Designing a minibinder against orange carotenoid protein

The site on cyanobacterial orange carotenoid protein posed a mixed chemical problem. Nonpolar side chains lay among arginines and acidic residues, so a binder had to cover greasy surface while accommodating charges that are costly to remove from water.

Target sequence: MTFTNYSNFNSTLRLTKAVPPTVAAFKRLDANDQLGVLWAIYQHMDQEGWIAIATLGTARLKLAQGLLHQIKLMSCSEQLQAMCDLLNKANTPITRAYGLFKNNKLVFWHQLAVLICSGEVVPVPADYQLSPAATEVFNQVMLFDFGRKVQFLRRVVADMGIDPMAI

Starting binder, 81 residues: SVSMKIIYFLFAKFVKEVAENEEEAFELAEGLDEFTDELLEADSEKEMKKALKKFKKRLLKVLPDKEEEIQKLIEAIMKAL

The two are predicted to dock like this:
Amino acid sequence: MTFTNYSNFNSTLRLTKAVPPTVAAFKRLDANDQLGVLWAIYQHMDQEGWIAIATLGTARLKLAQGLLHQIKLMSCSEQLQAMCDLLNKANTPITRAYGLFKNNKLVFWHQLAVLICSGEVVPVPADYQLSPAATEVFNQVMLFDFGRKVQFLRRVVADMGIDPMAI
Amino acid sequence: SVSMKIIYFLFAKFVKEVAENEEEAFELAEGLDEFTDELLEADSEKEMKKALKKFKKRLLKVLPDKEEEIQKLIEAIMKAL
């Protein structure tokens, strides 16, 4: 299926210039808003997009499984702290383990979202309200075509955690 | 250029057919990530063809015995572009 969806074409032309500024805006959000934006993106990406990402994620999942299993066994407050620590680049065993991932960081976050849906990881509160800045980031990401949504996600998750090999 | 979802679908099918283990699948997916970034940033047909050439090279490094399957994937992607 095809290049030629007219509304997607118009959105694509408008969006190609916006990925780097949108990543920068995401990085300026506090950790709770970052988690909220990621959750909102997960909920609003279409089913075909998630099938494609999940298929590729199977190929990458085993390398992230140890950390995912660790997080599943934590209390709800510890799980939230671990996710915030990744976003805030705290120096913890969790963020260092994440920092050793290569191209499987997005798979890790996708699987966390699946675990939130199954109730094994702390859910985003149903009444959580994104700040105006976070809402603007979410709205910009929703205007991106599929490829640019994935590029945005890969870029923001790559910058999380710490690289233990750099220090 | 047009349908990144089609490229992801073709690639996912390719990986399921040719990868014998998770390490091969991981390395192939790394090549896809690099390719799709190059494709999204390409400003010309020349740059798109360069990205395709690099992608084919990366896939052959991982699976040197699958040149025919890799060439079929590259041709299918070219048709989608």

All structures and binding outcomes described here were computed, and none came from an assay. In the starting model, binder helix 1 lay against target Ala52, Leu56, Phe146 and Val150, while helix 2 ran past target Arg60, Gln151 and Arg154. A script made each variant from the current lead, initially the starting binder. Edited residues always belong to the binder, and their contact partners to the target.

1. The first variant combined K5R, F11V, D33R and L40R. Lys5 had paired with target Asp46, Phe11 had touched Leu56, Asp33 had paired with Arg60 and Arg154, and Leu40 had rested against Gly147, Arg148 and Gln151. Predicted affinity decreased sharply, and no reliable binding geometry emerged. Repulsion between the new arginines and those of the target may have contributed.

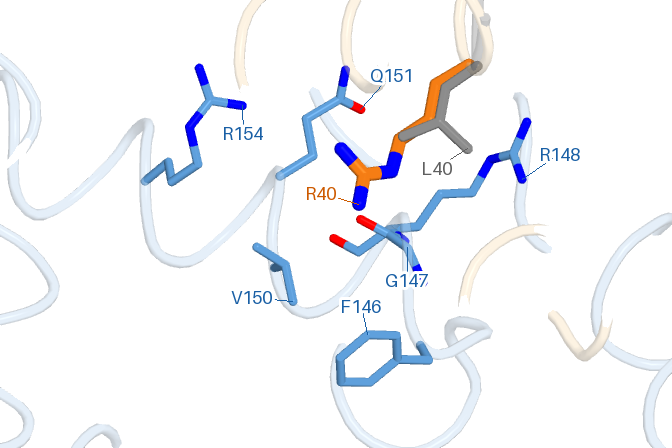
L40R overlaid on the starting pose near target Arg148, Gln151 and Arg154, with the old side chain gray, the new one orange and target residues blue. In every panel, a dashed line is a polar contact in that particular model; the description keeps to bonds found in a majority of the models.

2. K16N, A25F and D37Q were introduced together. Lys16 had no persistent partner, Ala25 grazed target Ala59, and Asp37 formed a hydrogen bond with Gln151 and a salt bridge with Arg154. The calculation strongly disfavored the variant and left its placement uncertain. Loss of the Asp37 charge was one plausible cause.

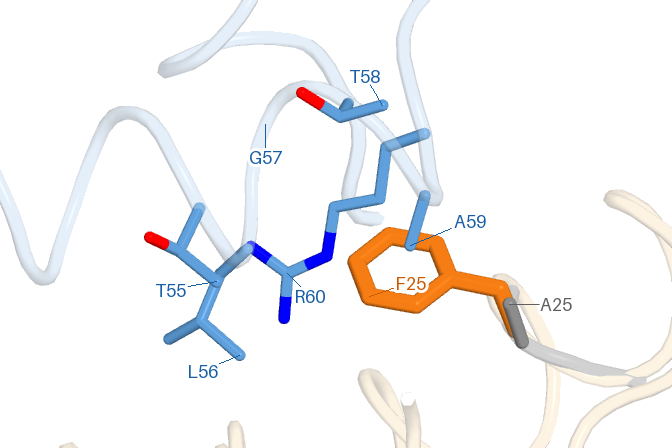
A25F overlaid on the starting pose, near target Thr58, Ala59 and Arg60.

3. I6V, D37P and E41R changed a noncontacting isoleucine and two acids, Asp37 at target Gln151 and Arg154, and Glu41 at Arg155. The variant was predicted to bind far worse, with no dependable pose. Both salt bridges were presumably lost, and proline may have distorted helix 2.

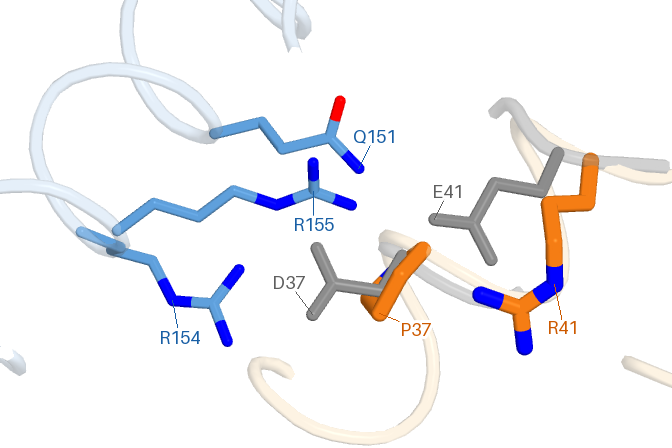
E41R and D37P overlaid on the starting pose, near target Gln151, Arg154 and Arg155.

4. M4L replaced a helix 1 methionine that lay against target Phe146 and Gly147. The edit was expected to reduce affinity. The binder could not be placed confidently, but branched leucine may have fitted this surface less readily than flexible methionine.

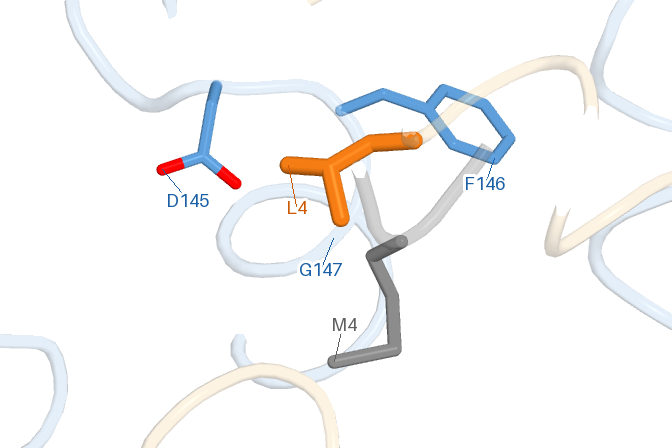
M4L beside target Asp145, Phe146 and Gly147.

5. A25K lengthened a helix 2 residue that only brushed target Ala59. Predicted affinity increased, and the variant became the current lead. Lys25 itself made no closer contact, but binder Glu30 gained a hydrogen bond to target Asn103, suggesting an indirect effect.

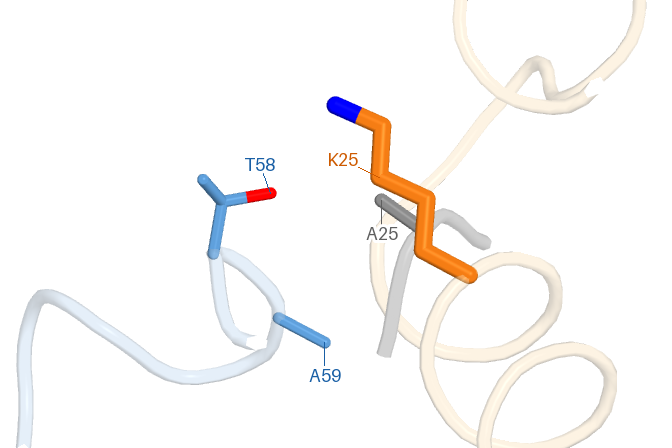
A25K beside target Thr58 and Ala59.

6. L32F and L40F enlarged Leu32, which skimmed target Leu56, and Leu40, which met Gly147, Arg148 and Gln151. The pair was predicted to destabilize the complex. Phe32 settled against Leu56, while Phe40 reached Thr16 but lost the backbone hydrogen bond to Arg148. The binder shifted, perhaps to accommodate the rings, gaining contact with target Phe9 but separating its Met4 from Phe146 and its Phe26 from Lys102.

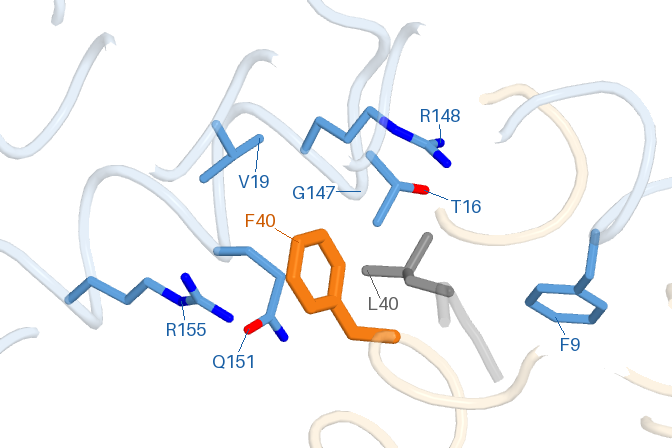
L40F among target Thr16, Gly147, Arg148 and Gln151.

7. D33F replaced an aspartate that formed a salt bridge with target Arg154. The calculation disfavored it. Phe33 contacted Leu56, Asn103 and Arg154, but in this background the added packing apparently did not repay the lost charge pair.

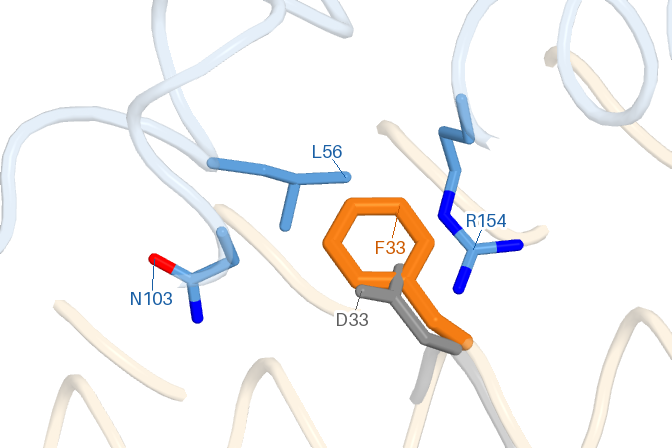
D33F beside target Leu56, Asn103 and Arg154.

8. F9W, F11I and L40K altered residues touching target Ala52, Leu56 and the Arg148 region, respectively. A large reduction in affinity was expected, and the pose was unresolved. As in variant 1, a positive charge near Arg148 and a smaller residue at binder position 11 were both possible causes.

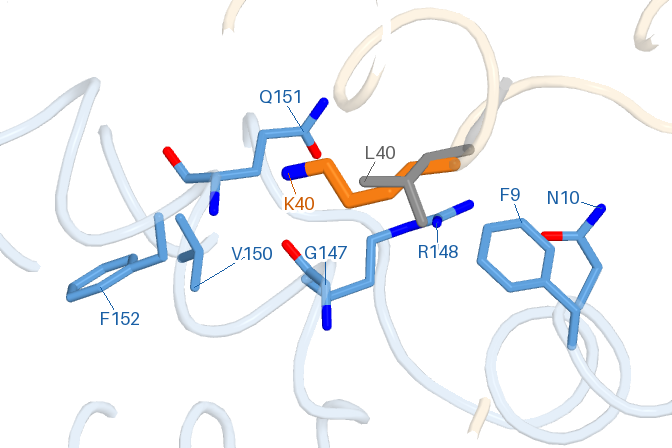
L40K overlaid on the current lead's pose, near target Gly147, Arg148 and Gln151.

9. D37S shortened the residue that engaged target Gln151 and Arg154. This single edit was predicted to destabilize the complex greatly, leaving no trustworthy pose. Serine probably lacked the charge and reach to hold both partners.

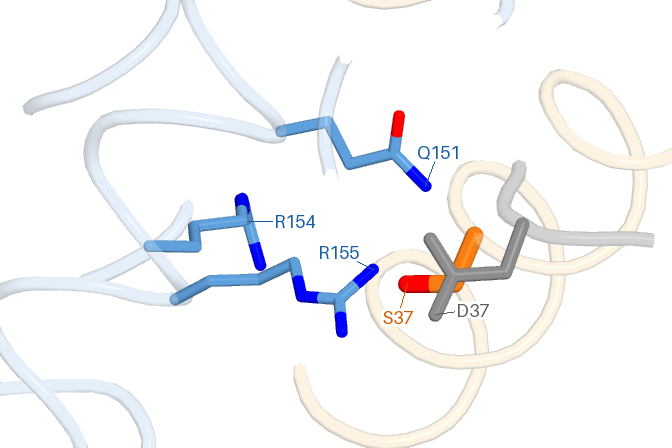
D37S beside target Gln151, Arg154 and Arg155.

10. D37Q placed a longer, neutral amide at the same contact with target Gln151 and Arg154. Predicted affinity again decreased steeply, without a reliable geometry. Since glutamine and serine can both form hydrogen bonds, polarity alone seemed insufficient here.

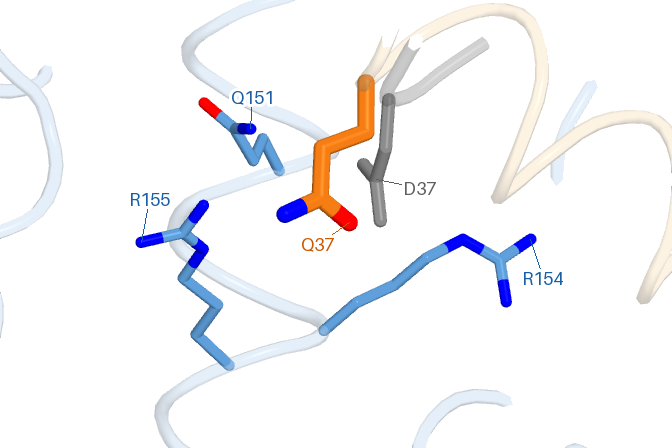
D37Q beside target Gln151, Arg154 and Arg155.

11. T36N and L40I changed Thr36, in marginal contact with target Arg154, and Leu40, against Gly147, Arg148 and Gln151. The variant was predicted to bind far better and became the current lead. In a shifted pose, Asn36 formed a hydrogen bond to the Gly147 backbone, while Ile40 kept the Arg148 and Gln151 contacts. Binder Ser1 gained a backbone hydrogen bond to Asp145, and binder Ala12 reached Leu56. Glycine leaves its backbone accessible, which may have suited asparagine, although neither edit was tested alone.

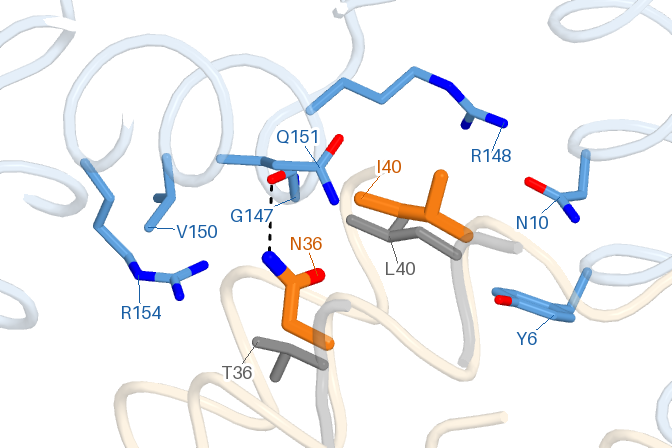
L40I and T36N near target Gly147, Arg148, Gln151 and Arg154.

12. E22P and F26E replaced Glu22, hydrogen-bonded to the backbone of target Arg60, and Phe26, which lay against Arg60, Lys102 and Asn103. Predicted affinity was essentially unchanged, and the current lead was retained. Pro22 made only faint contacts, whereas Glu26 formed a salt bridge with Arg60, so gains and losses may have canceled.

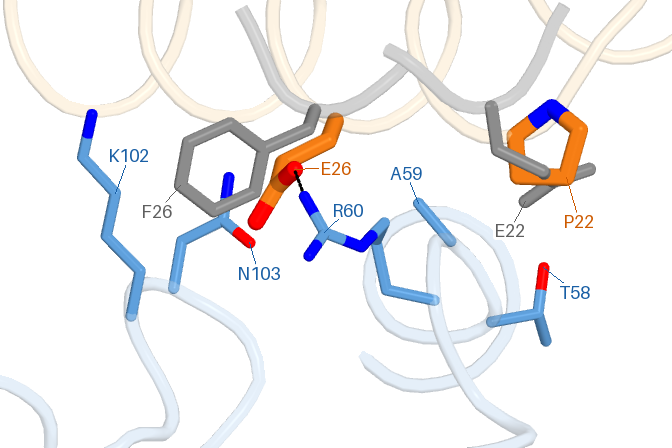
F26E and E22P near target Arg60, Lys102 and Asn103.

13. I6K, Y8M, D33F and Q71E came together. Tyr8 had contacted target Leu56, Phe146 and Val150, Asp33 had paired with Arg154, and the other two lacked steady partners. The calculation favored this variant, making it the current lead. Met8 retained Phe146 and Val150, while Phe33 covered Leu56, Val150 and Arg154. Binder Glu30 gained a salt bridge to Arg154 as binder Asp37 lost its own. This new pairing, or room left by Tyr8, might explain the contrast with variant 7, but no single edit could be credited.

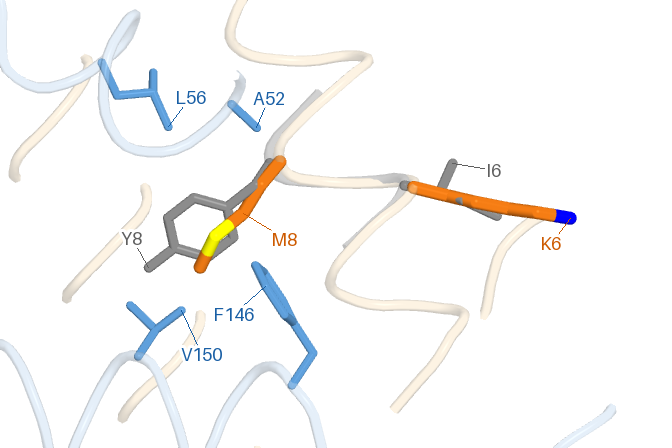
Y8M and I6K with target Ala52, Leu56, Phe146 and Val150.

14. The next variant carried F26L, L32V, D37G and S44Y. Phe26 had touched target Lys102 and Asn103, Leu32 had met Leu56, Asp37 had bonded to Gln151, and loop residue Ser44 had no regular contact. Predicted affinity decreased greatly, and no clear pose was found. Smaller side chains probably gave up contacts, and glycine may have loosened helix 2.

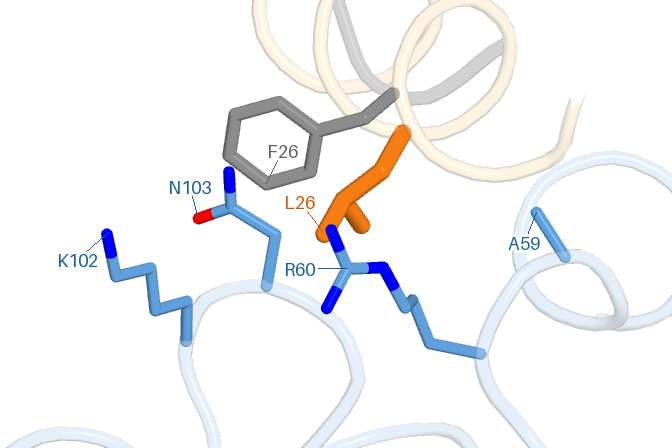
F26L near target Arg60, Lys102 and Asn103.

15. K25R, I40Y and D43L changed Lys25 at the edge of target Ala59, Ile40 against Arg148 and Gln151, and a noncontacting loop aspartate. The set was strongly disfavored by the calculation. Tyr40 formed a hydrogen bond with Asp145 but lost the Gln151 contact and the backbone bond to Arg148, and binder Glu22 lost its bond to Arg60. Together with variant 6, this suggested that rings fitted position 40 poorly.

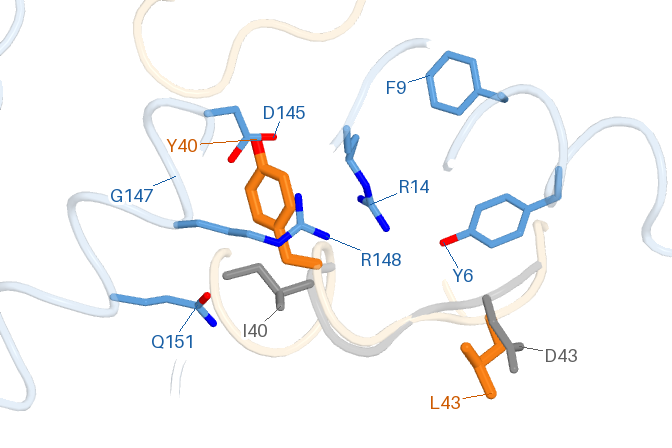
I40Y and D43L near target Arg14, Asp145, Arg148 and Gln151.

16. K5W and K49M replaced Lys5, which paired with target Asp46 and lay along Gly49 and Phe146, and Lys49, which touched Phe3. The variant was predicted to bind much worse. Trp5 retained only Phe146, whereas Met49 still met Phe3, making the losses at position 5 the likelier cause.

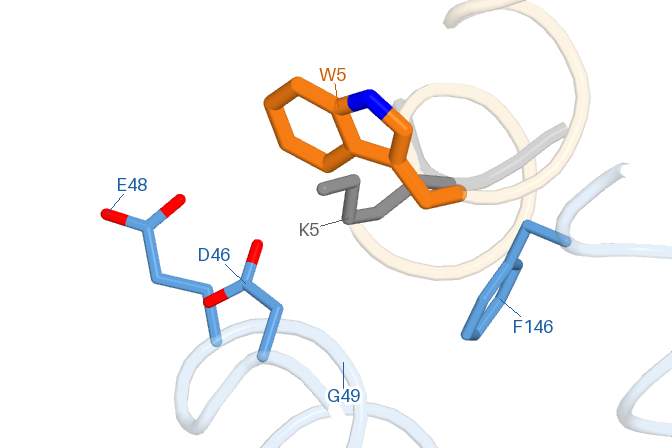
K5W near target Asp46, Gly49 and Phe146.

17. F9I, D65G and I70V altered Phe9, now only grazing target Ala52, and two residues without lasting target contacts. The edits were expected to enhance affinity and were carried forward. Ile9 rested against Glu48, and binder Ala12 gained Ala52, although binder Met4 lost Phe146. Helix 1 may have seated better, but these contacts did not clearly explain the gain.

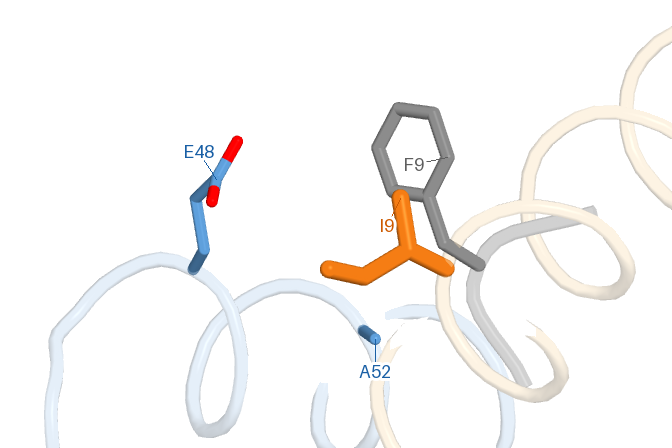
F9I beside target Glu48 and Ala52.

Variant 17 was the best design overall, with a confidently modelled interface and much higher predicted affinity than the starting binder. It carried I6K, Y8M, F9I, A25K, D33F, T36N, L40I, D65G, I70V and Q71E.

Final binder: SVSMKKIMILFAKFVKEVAENEEEKFELAEGLFEFNDELIEADSEKEMKKALKKFKKRLLKVLPGKEEEVEKLIEAIMKAL

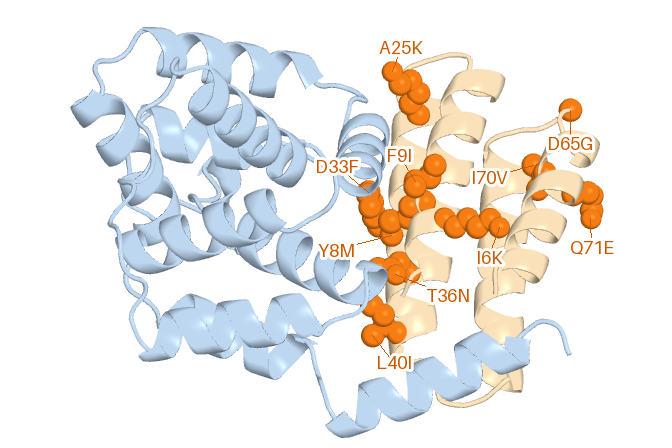
The final complex, with the target pale blue, the binder pale orange and side chains that differ from the start as orange spheres.

The predictions favored nonpolar cover for target Leu56, Phe146 and Val150, supplied by binder Met8, Phe11, Ala12, Leu32 and Phe33. Phenylalanine at position 33 was favored only in a combination where binder Glu30 paired with target Arg154. Binder Met48, Met78 and Leu81 also covered target Phe3, though they were never varied. On helix 1, the calculation preferred methionine to leucine at position 4 and appeared to favor lysine at position 5, opposite target Asp46. On helix 2, it favored an amide at position 36 facing the target Gly147 backbone, together with a branched aliphatic residue at position 40. The clearest single-edit preference was for aspartate at position 37, beside target Gln151. The predictions argued against replacing that aspartate and, on evidence from combined edits only, against aromatic or positively charged side chains at position 40.